Designing a nanobody against a dinoflagellate beta-propeller protein

The target is an RSE1/DDB1/CPSF1 first beta-propeller domain-containing protein from Dinophyceae.

Target sequence: MSFGVFQQLAPSAVVDCSTFASFTSPDASNLVLCRGDRLEVYHLLQKQNRLRLAFATNLAGRVEALATIRPRPGAPENLVILFRRASYLVVVRYEQALGSIQTCGQHLLISSAVS

Starting nanobody, numbered sequentially along the chain: EVQLVESGGGLVQPGGSLRLSCAASGSISGLIIMAWYRQAPGKGRELVAGISRNGGTSYADSVKGRFTISRDNAKNTLYLQMNSLRPEDTAVYYCAFFKLGPPDSEIYVYWGQGTLVTVSS

Structure prediction before any mutation:
């Protein structure tokens, strides 16, 4: 290891999860990656030879799974994020004013206690 | 560094089925996600389906429920099963592999040459 302190100082080289989405706009071609606790969203350029980072942000932990859902026709897709340790889902949308994600829902998977 | 060869295209009637294959040669180190794209005449290239290294799938709304993406982990082969084909599915279909690095700050996209699918009476 030719580097400093491990986790928080260097992004993981391993991509834990990925998906395609129309996330940053209804017509966007995005590739979404999770590396460690970092979410990276790229634009696929129409010429298809290049990806351009749209933004990156840290999440509450490592991601077990990514999915997408379109909340209504013509809307951008939201990301559904299942976290590895907490067993809960977070639904996020792109917020242009922030240039990043905004949480629009949270769902606990643990359980009957959520009634 | 990765060469991709698609096969399985052809002429099929509406309602028919085809299975596309994409064989990869070369190193798949750093593979993130694989995908099928299509390009109809006069239109841009659009995502049809993707499958991540971990098996997670995504589909364009226009093909959900009709198309299934899958892969053979051992053979680096990507498949697209296309059922209930419609004339609007007519396009050249391309496979794409997305790889990380080097350096690990870069994502590289490798494309096949395409295979033609024609859906016509």
């Amino acid at each position: 290891m030719s580097f400093g302190v491990f986790q928080q100082l260097a992004p993981s080289a391993v991509v834990d999860c990925s998906t395609f989405a129309s996330f940053t706009s209804p017509d966007a071609s995005n590739l979404v990656l999770c590396r460690g606790d970092r979410l990276e969203v790229y634009h696929l350029l129409q010429k298809q030879n290049r990806l351009r980072l749209a933004f990156a942000t840290n999440l509450a932990g490592r991601v077990e799974a990514l999915a997408t859902i379109r909340p209504r026709p013509g809307a951008p897709e939201n990301l559904v994020i299942l976290f590895r340790r907490a067993s809960y889902l977070v639904v996020v949308r792109y917020e242009q004013a922030l240039g990043s994600i905004q949480t629009c829902g949270q769902h606990l998977l643990i359980s009957s206690a959520v009634s | 560094e990765v060469q991709l060869v698609e096969s399985g295209g052809g002429l099929v009637q509406p309602g028919g089925s085809l299975r596309l294959s994409c064989a990869a040669s070369g190193s798949i180190s750093g593979l993130i996600i694989m995908a099928w794209y299509r390009q109809a005449p006069g239109k841009g290239r659009e995502l049809v389906a993707g499958i991540s290294r971990n098996g997670g799938t995504s589909y364009a709304d226009s093909v959900k429920g009709r198309f299934t993406i899958s892969r053979d982990n051992a053979k680096n082969t990507l498949y697209l099963q296309m059922n209930s084909l419609r004339p609007e599915d007519t396009a050249v279909y391309y496979c794409a592999f997305f790889k990380l690095g080097p350096p690990d700050s870069e994502i590289y996209v490798y494309w096949g040459q395409g295979t033609l699918v024609t859906v016509s009476s």

All structures here are computed, so every effect on binding is a prediction rather than a measurement.

In comparison to the parent sequence (the best so far), the binder carrying Ile33 to Val and Gly50 to Val shows a predicted loss of affinity. The binder's Ile33, in CDR1, rests against target Ser18, Thr19, Phe20 and Leu31, while its Gly50, in CDR2, grazes Phe20. The variant cannot be placed reliably, but shortening one side chain and adding another may spoil the fit around that ring.

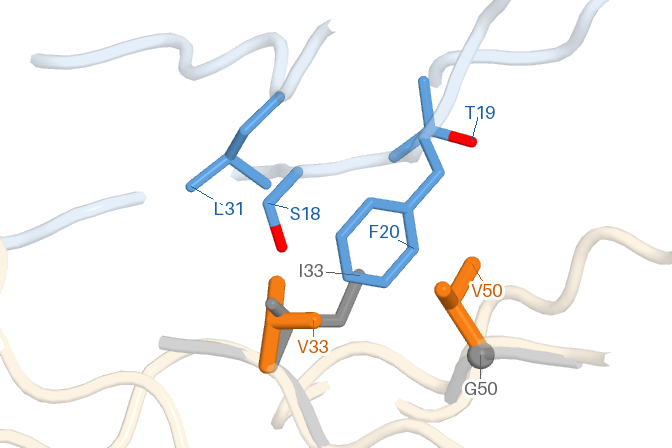
Ile33 to Val and Gly50 to Val are overlaid on the parent pose near target Ser18 and Phe20, with old side chains gray, new ones orange and target residues blue. Only one of the repeated predictions is pictured each time, with dashes for its possible hydrogen bonds; the text follows the consensus of the predictions, so the two can differ.

The variant with Ile32 to Lys and Ser58 to Leu is predicted to be a much worse binder than its parent, and has no dependable pose. Binder Ile32 lies against target Val15 and Leu33, a nonpolar patch that probably suits a charge poorly. Binder Ser58 only brushes target Thr19 and Phe20.

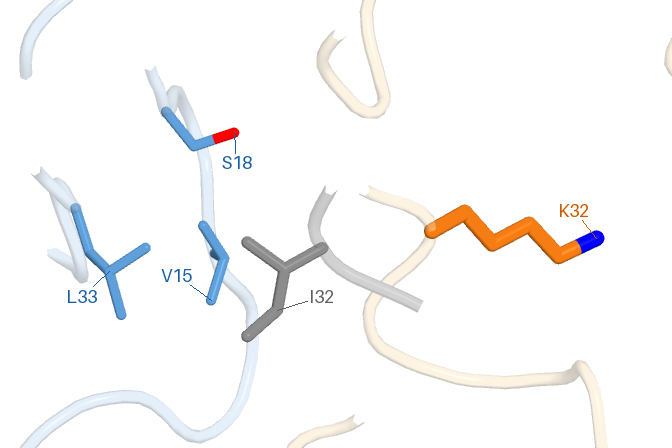
Ile32 to Lys is overlaid on the parent pose beside target Val15, Ser18 and Leu33.

With Gly50 to Arg and Val109 to Lys on the binder, predicted binding is sharply down. Both original residues make only glancing contact, Gly50 with target Phe20 and Val109 with target Gln48 and Leu51. No clear pose emerges, perhaps because long, charged side chains fit badly beside these hydrophobic groups.

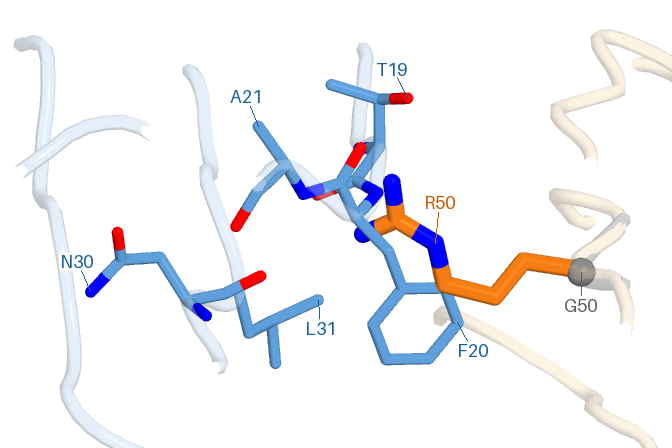
Gly50 to Arg is overlaid on the parent pose near target Thr19, Phe20 and Leu31.

The computed outcome of Ile32 to Leu and Asp104 to Ala is a large loss of binding. In the parent, Ile32 covers target Val15 and Leu33, and Asp104 in CDR3 touches target Ala13 and makes a backbone hydrogen bond with target Arg35. Leucine is still hydrophobic and alanine keeps the backbone, so these contacts do not readily explain why the pose becomes uncertain.

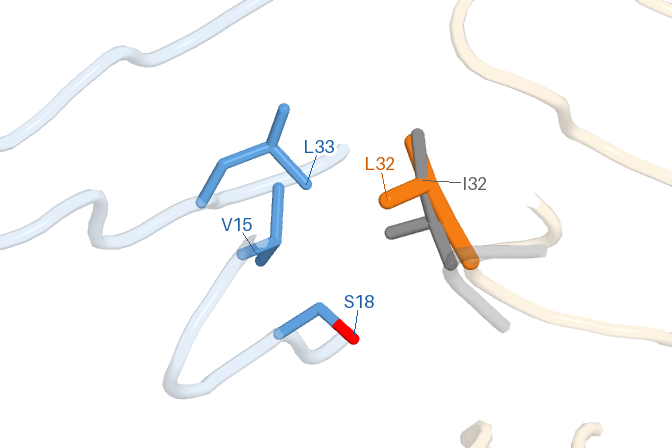
Ile32 to Leu is shown with target Val15, Ser18 and Leu33.

Introducing Ile33 to Arg and Arg53 to Ser greatly decreases predicted affinity and leaves no trustworthy pose. Arginine at 33 would bring bulk and charge up against target Phe20 and Leu31. Serine at 53, in CDR2, is probably too short to keep the parent's hydrogen bond to the backbone of target Val15.

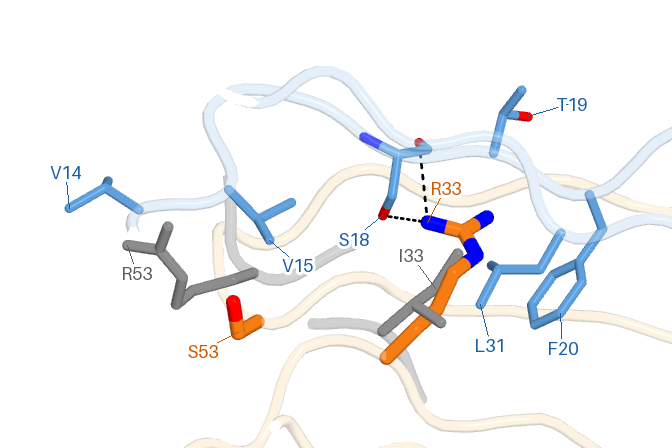
Ile33 to Arg and Arg53 to Ser appear with target Val15, Ser18, Phe20 and Leu31.

Predicted affinity after Ile32 to Val and Ile107 to Leu is essentially unchanged. Binder Val32 loses target Leu33 but keeps Val15 and the backbone hydrogen bond with Ser18. Binder Leu107, in CDR3, meets target Leu31, Tyr42 and Leu51 just as isoleucine does. These conservative mutations seem tolerated, but the starting sequence remains the parent.

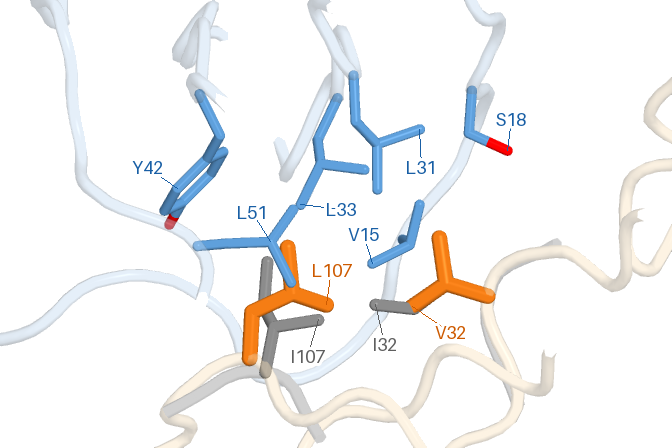
Ile32 to Val and Ile107 to Leu are shown among target Val15, Leu31, Leu33, Tyr42 and Leu51.

In comparison to the parent, the binder carrying Ile33 to Gln and Ser105 to Gly shows a large predicted gain in affinity. Gln33 stays against target Phe20 and Leu31 and adds hydrogen bonds to both the side chain and backbone of target Ser18. Its amide apparently satisfies polar groups that isoleucine can only cover. Binder position 105, previously without steady contact, takes over from Asp104 in making a backbone hydrogen bond with target Arg35. Either mutation may contribute, and both enter the parent sequence.

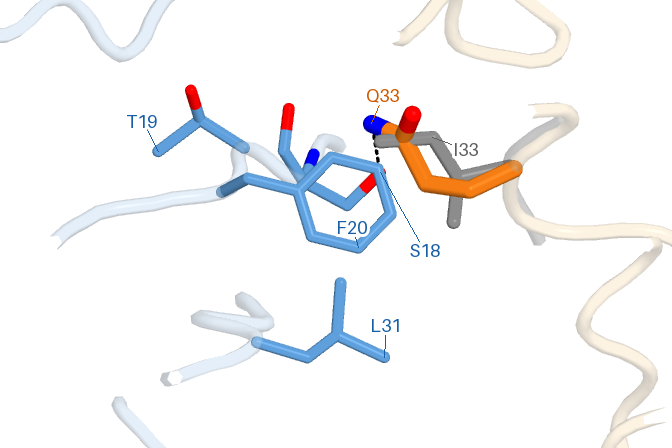
Ile33 to Gln is shown with target Ser18, Thr19, Phe20 and Leu31.

The variant with Ala35 to Ile and Phe98 to Met is predicted to be a far worse binder. Both binder positions still touch target Phe20, but Met98, in CDR3, trades target Leu51 for Leu31. Binder Gln33 loses its bond to the target's Ser18 backbone, and binder Glu106 its salt bridge with target Arg50. Reshaping the pocket around Phe20 seems to disturb more distant contacts, and the design is set aside.

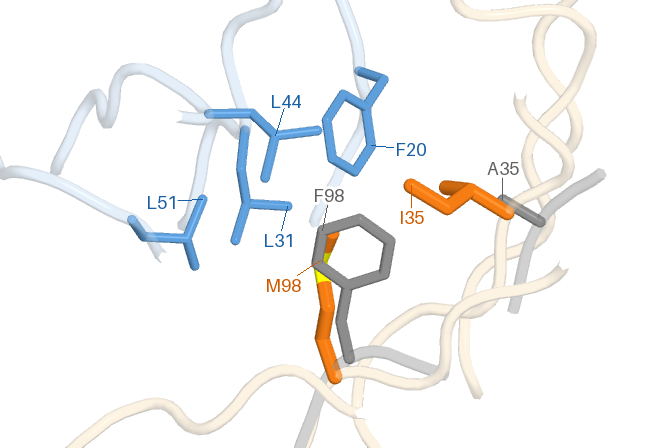
Ala35 to Ile and Phe98 to Met appear with target Phe20, Leu31, Leu44 and Leu51.

With Ser58 to Asn and Gly105 to Tyr on the binder, predicted binding is about flat. Asn58, in CDR2, keeps serine's hydrogen bond to target Thr19, adds one to the target's Phe20 backbone and leans against that residue. Tyr105 touches target Pro11 but gives up the bond with Arg35. The effects may cancel, and the parent stays.

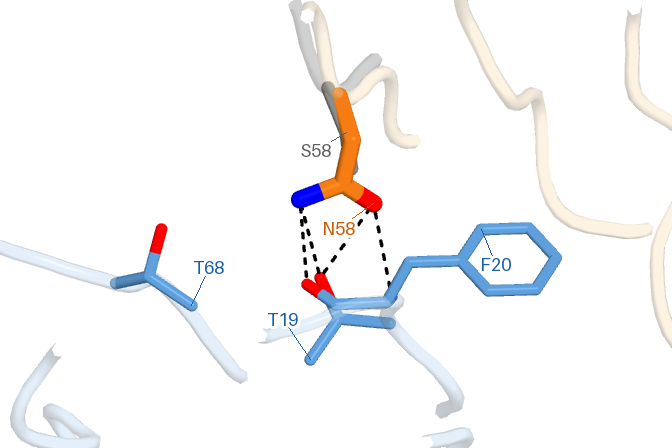
Ser58 to Asn is shown near target Thr19, Phe20 and Thr68.

The computed outcome of Gly56 to Ala and Ser58 to Asn is a gain in binding. Asn58 again contacts target Phe20 and bonds to its backbone, this time without the Thr19 bond. Binder position 56 has no steady target contact before or after, though alanine could stiffen CDR2. The longer reach of asparagine is a plausible explanation, but its effect is not isolated. Both mutations are carried forward.

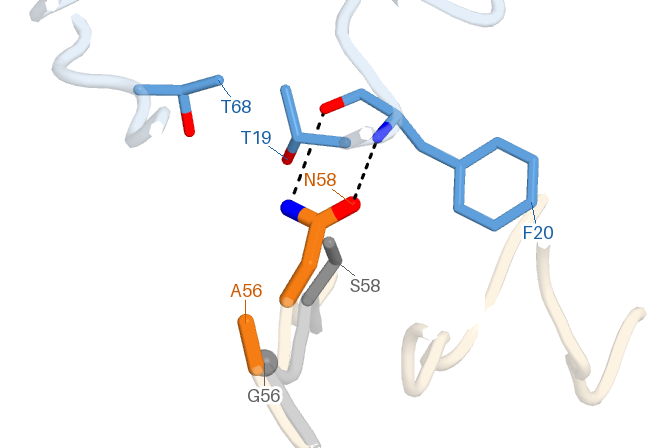
Gly56 to Ala and Ser58 to Asn are shown with target Thr19, Phe20 and Thr68.

Introducing Arg53 to Glu and Leu100 to Tyr increases predicted affinity. Binder Glu53 gives up the bond to the target's Val15 backbone and makes no lasting contact. In CDR3, Tyr100 touches Val15, whereas leucine touched target Ala13, and binder Asp104 gains a salt bridge with target Arg50. The ring and the new ion pair may outweigh the lost bond. This design becomes the parent sequence.

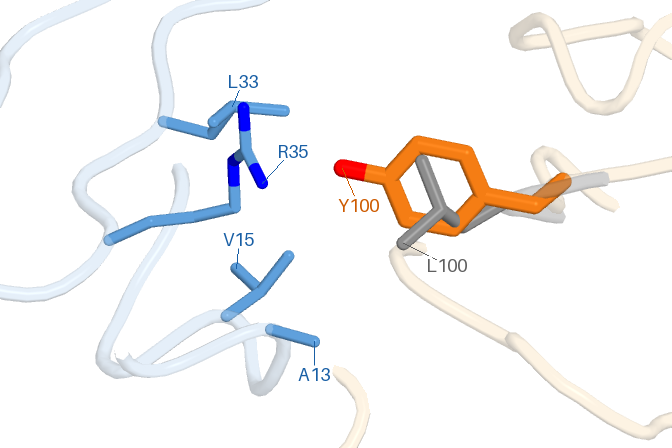
Leu100 to Tyr is shown among target Ala13, Val15, Leu33 and Arg35.

Predicted affinity after Phe98 to Thr and Tyr100 to Met is greatly reduced. Binder Phe98 spans target Phe20, Leu44 and Leu51, whereas threonine reaches only Leu31. Met100 leaves target Val15 for Ala13 and Arg35. The binder shifts, losing its Asn54 bond to the target's Asp16 backbone and its Asp104 salt bridge, which suggests that one or both rings help hold it in position.

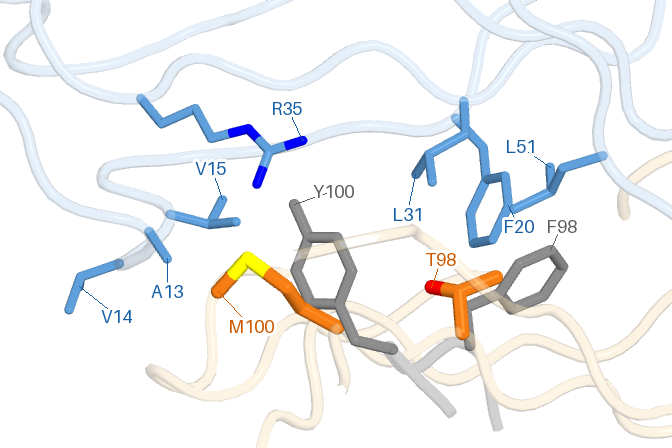
Phe98 to Thr and Tyr100 to Met appear with target Ala13, Val15, Phe20, Leu31 and Leu51.

In comparison to the parent, the binder carrying Gly50 to Tyr and Asp104 to Thr shows a large predicted loss of affinity, with no reliable pose. Threonine cannot form a salt bridge with target Arg50. Binder position 50 may also lack room beside target Phe20, since valine, arginine and tyrosine all fare poorly there, although each comes with a second mutation.

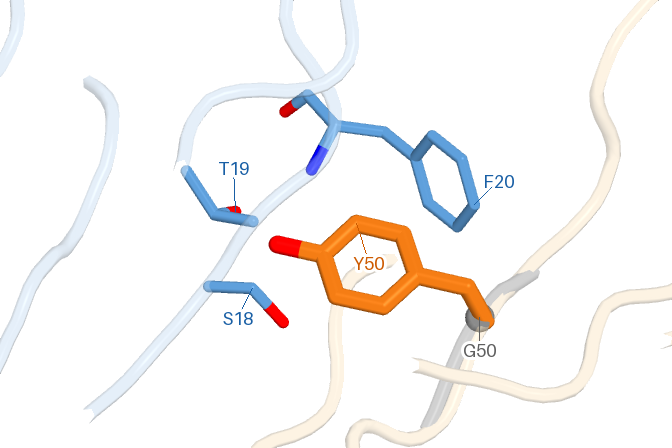
Gly50 to Tyr is overlaid on the parent pose beside target Ser18, Thr19 and Phe20.

The variant with Ala35 to Arg and Ile107 to Leu is predicted to be a much worse binder and cannot be positioned with confidence. Leu107 is tolerated in an earlier design, so suspicion falls on Arg35, which puts a large, charged group where the binder's alanine sits against target Phe20.

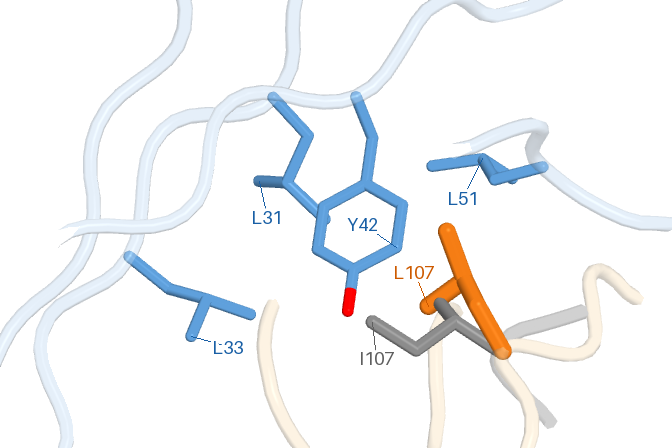
Ile107 to Leu is overlaid on the parent pose among target Leu31, Leu33, Tyr42 and Leu51.

With Asn58 to Ala and Tyr108 to Leu on the binder, predicted binding is far down and the pose is unresolved. Alanine lacks the amide that bonds to the target's Phe20 backbone. Leucine removes a CDR3 ring lying against target Arg50, a pairing that can offer cation–pi attraction. Either loss could matter.

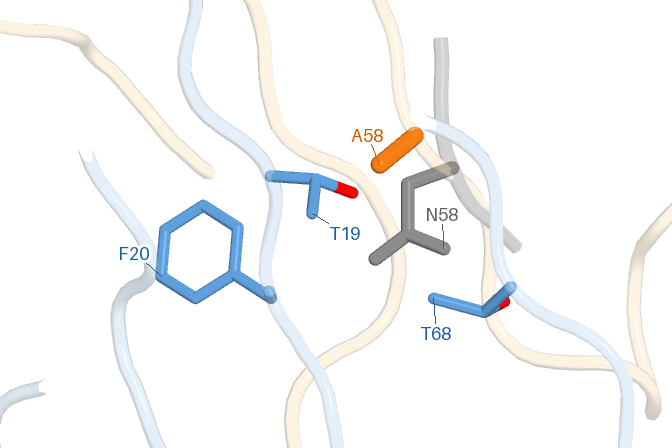
Asn58 to Ala is shown with target Thr19, Phe20 and Thr68.

The computed outcome of Gln33 to Asn and Phe98 to Thr is a large loss of binding. The shorter Asn33 still bonds to the side chain of target Ser18, but not to its backbone. Thr98 touches target Phe20 and Leu31 but misses Leu44 and Leu51. As in the other Thr98 design, the binder shifts and its Asn54 and Asp104 bonds break, which points to the missing phenylalanine.

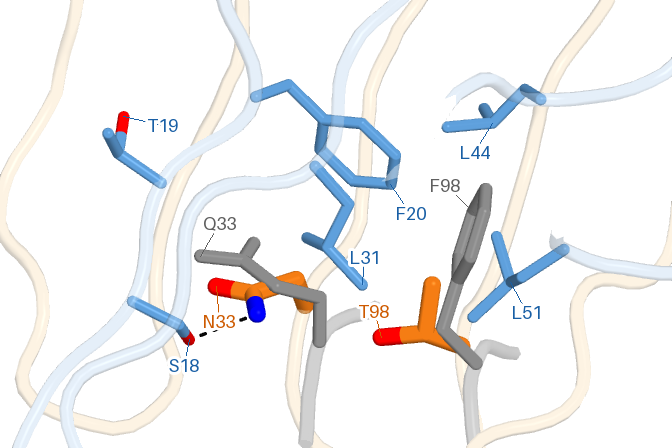
Gln33 to Asn and Phe98 to Thr appear with target Ser18, Phe20, Leu31, Leu44 and Leu51.

Introducing Phe98 to Trp and Ile107 to Gly greatly decreases predicted affinity and yields no credible pose. Tryptophan may be too large for the space among target Phe20, Leu44 and Leu51. Glycine removes the side chain covering target Leu31, Tyr42 and Leu51, and may loosen the backbone pairing with Leu51.

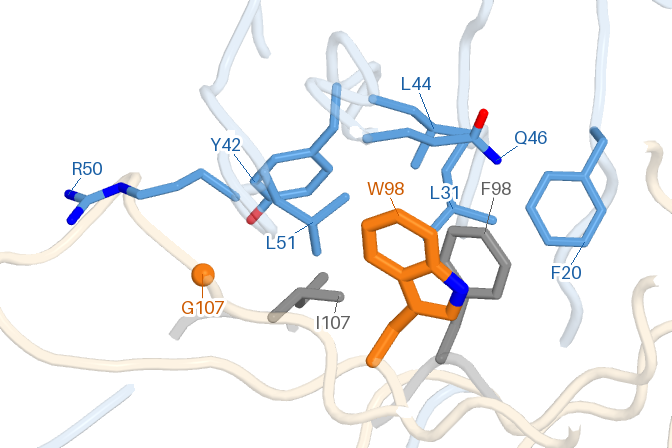
Phe98 to Trp and Ile107 to Gly are shown with target Phe20, Leu31, Tyr42, Leu44 and Leu51.

The best design overall carries Ile33 to Gln, Arg53 to Glu, Gly56 to Ala, Ser58 to Asn, Leu100 to Tyr and Ser105 to Gly. It is predicted to bind far better than the starting nanobody, and its interface is modeled with confidence.

Final sequence: EVQLVESGGGLVQPGGSLRLSCAASGSISGLIQMAWYRQAPGKGRELVAGISENGATNYADSVKGRFTISRDNAKNTLYLQMNSLRPEDTAVYYCAFFKYGPPDGEIYVYWGQGTLVTVSS

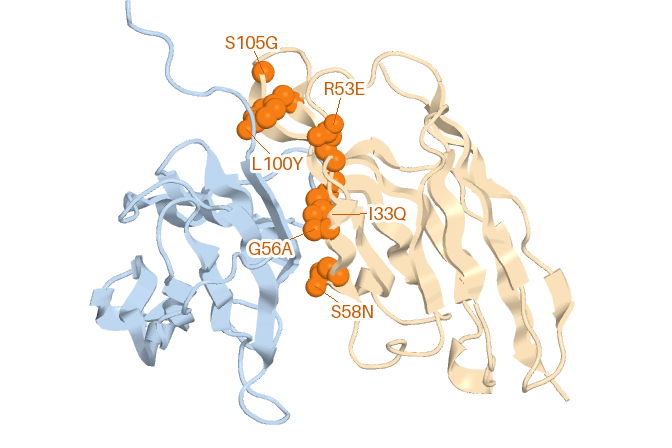
The final complex is shown with the target pale blue, the binder pale orange and the mutated side chains as orange spheres.

The predictions favor a closely fitted hydrophobic center. Target Phe20 is met by binder Ala35, Leu47 and Phe98, with little apparent room at binder position 50. Phe98 and Ile107 together cover target Leu31, Tyr42, Leu44 and Leu51, while Ile32 and Tyr100 cover target Val15. Valine at 32 and leucine at 107 seem acceptable as a pair.

Around this center, the predictions favor neutral amides that reach the target's backbone: binder Gln33 to Ser18, Asn54 to Asp16 and Asn58 to Phe20. Binder Asp61 and Asp104 supply acidic partners for target Arg70 and Arg50, and the backbone of binder residues 107 and 109 pairs with that of target Leu51 and Asn49. Because the mutations come in pairs, individual roles remain inferences, but the models argue against positive charge at binder positions 32, 33, 35 and 50, extra bulk at 35 and 50, and replacing Phe98.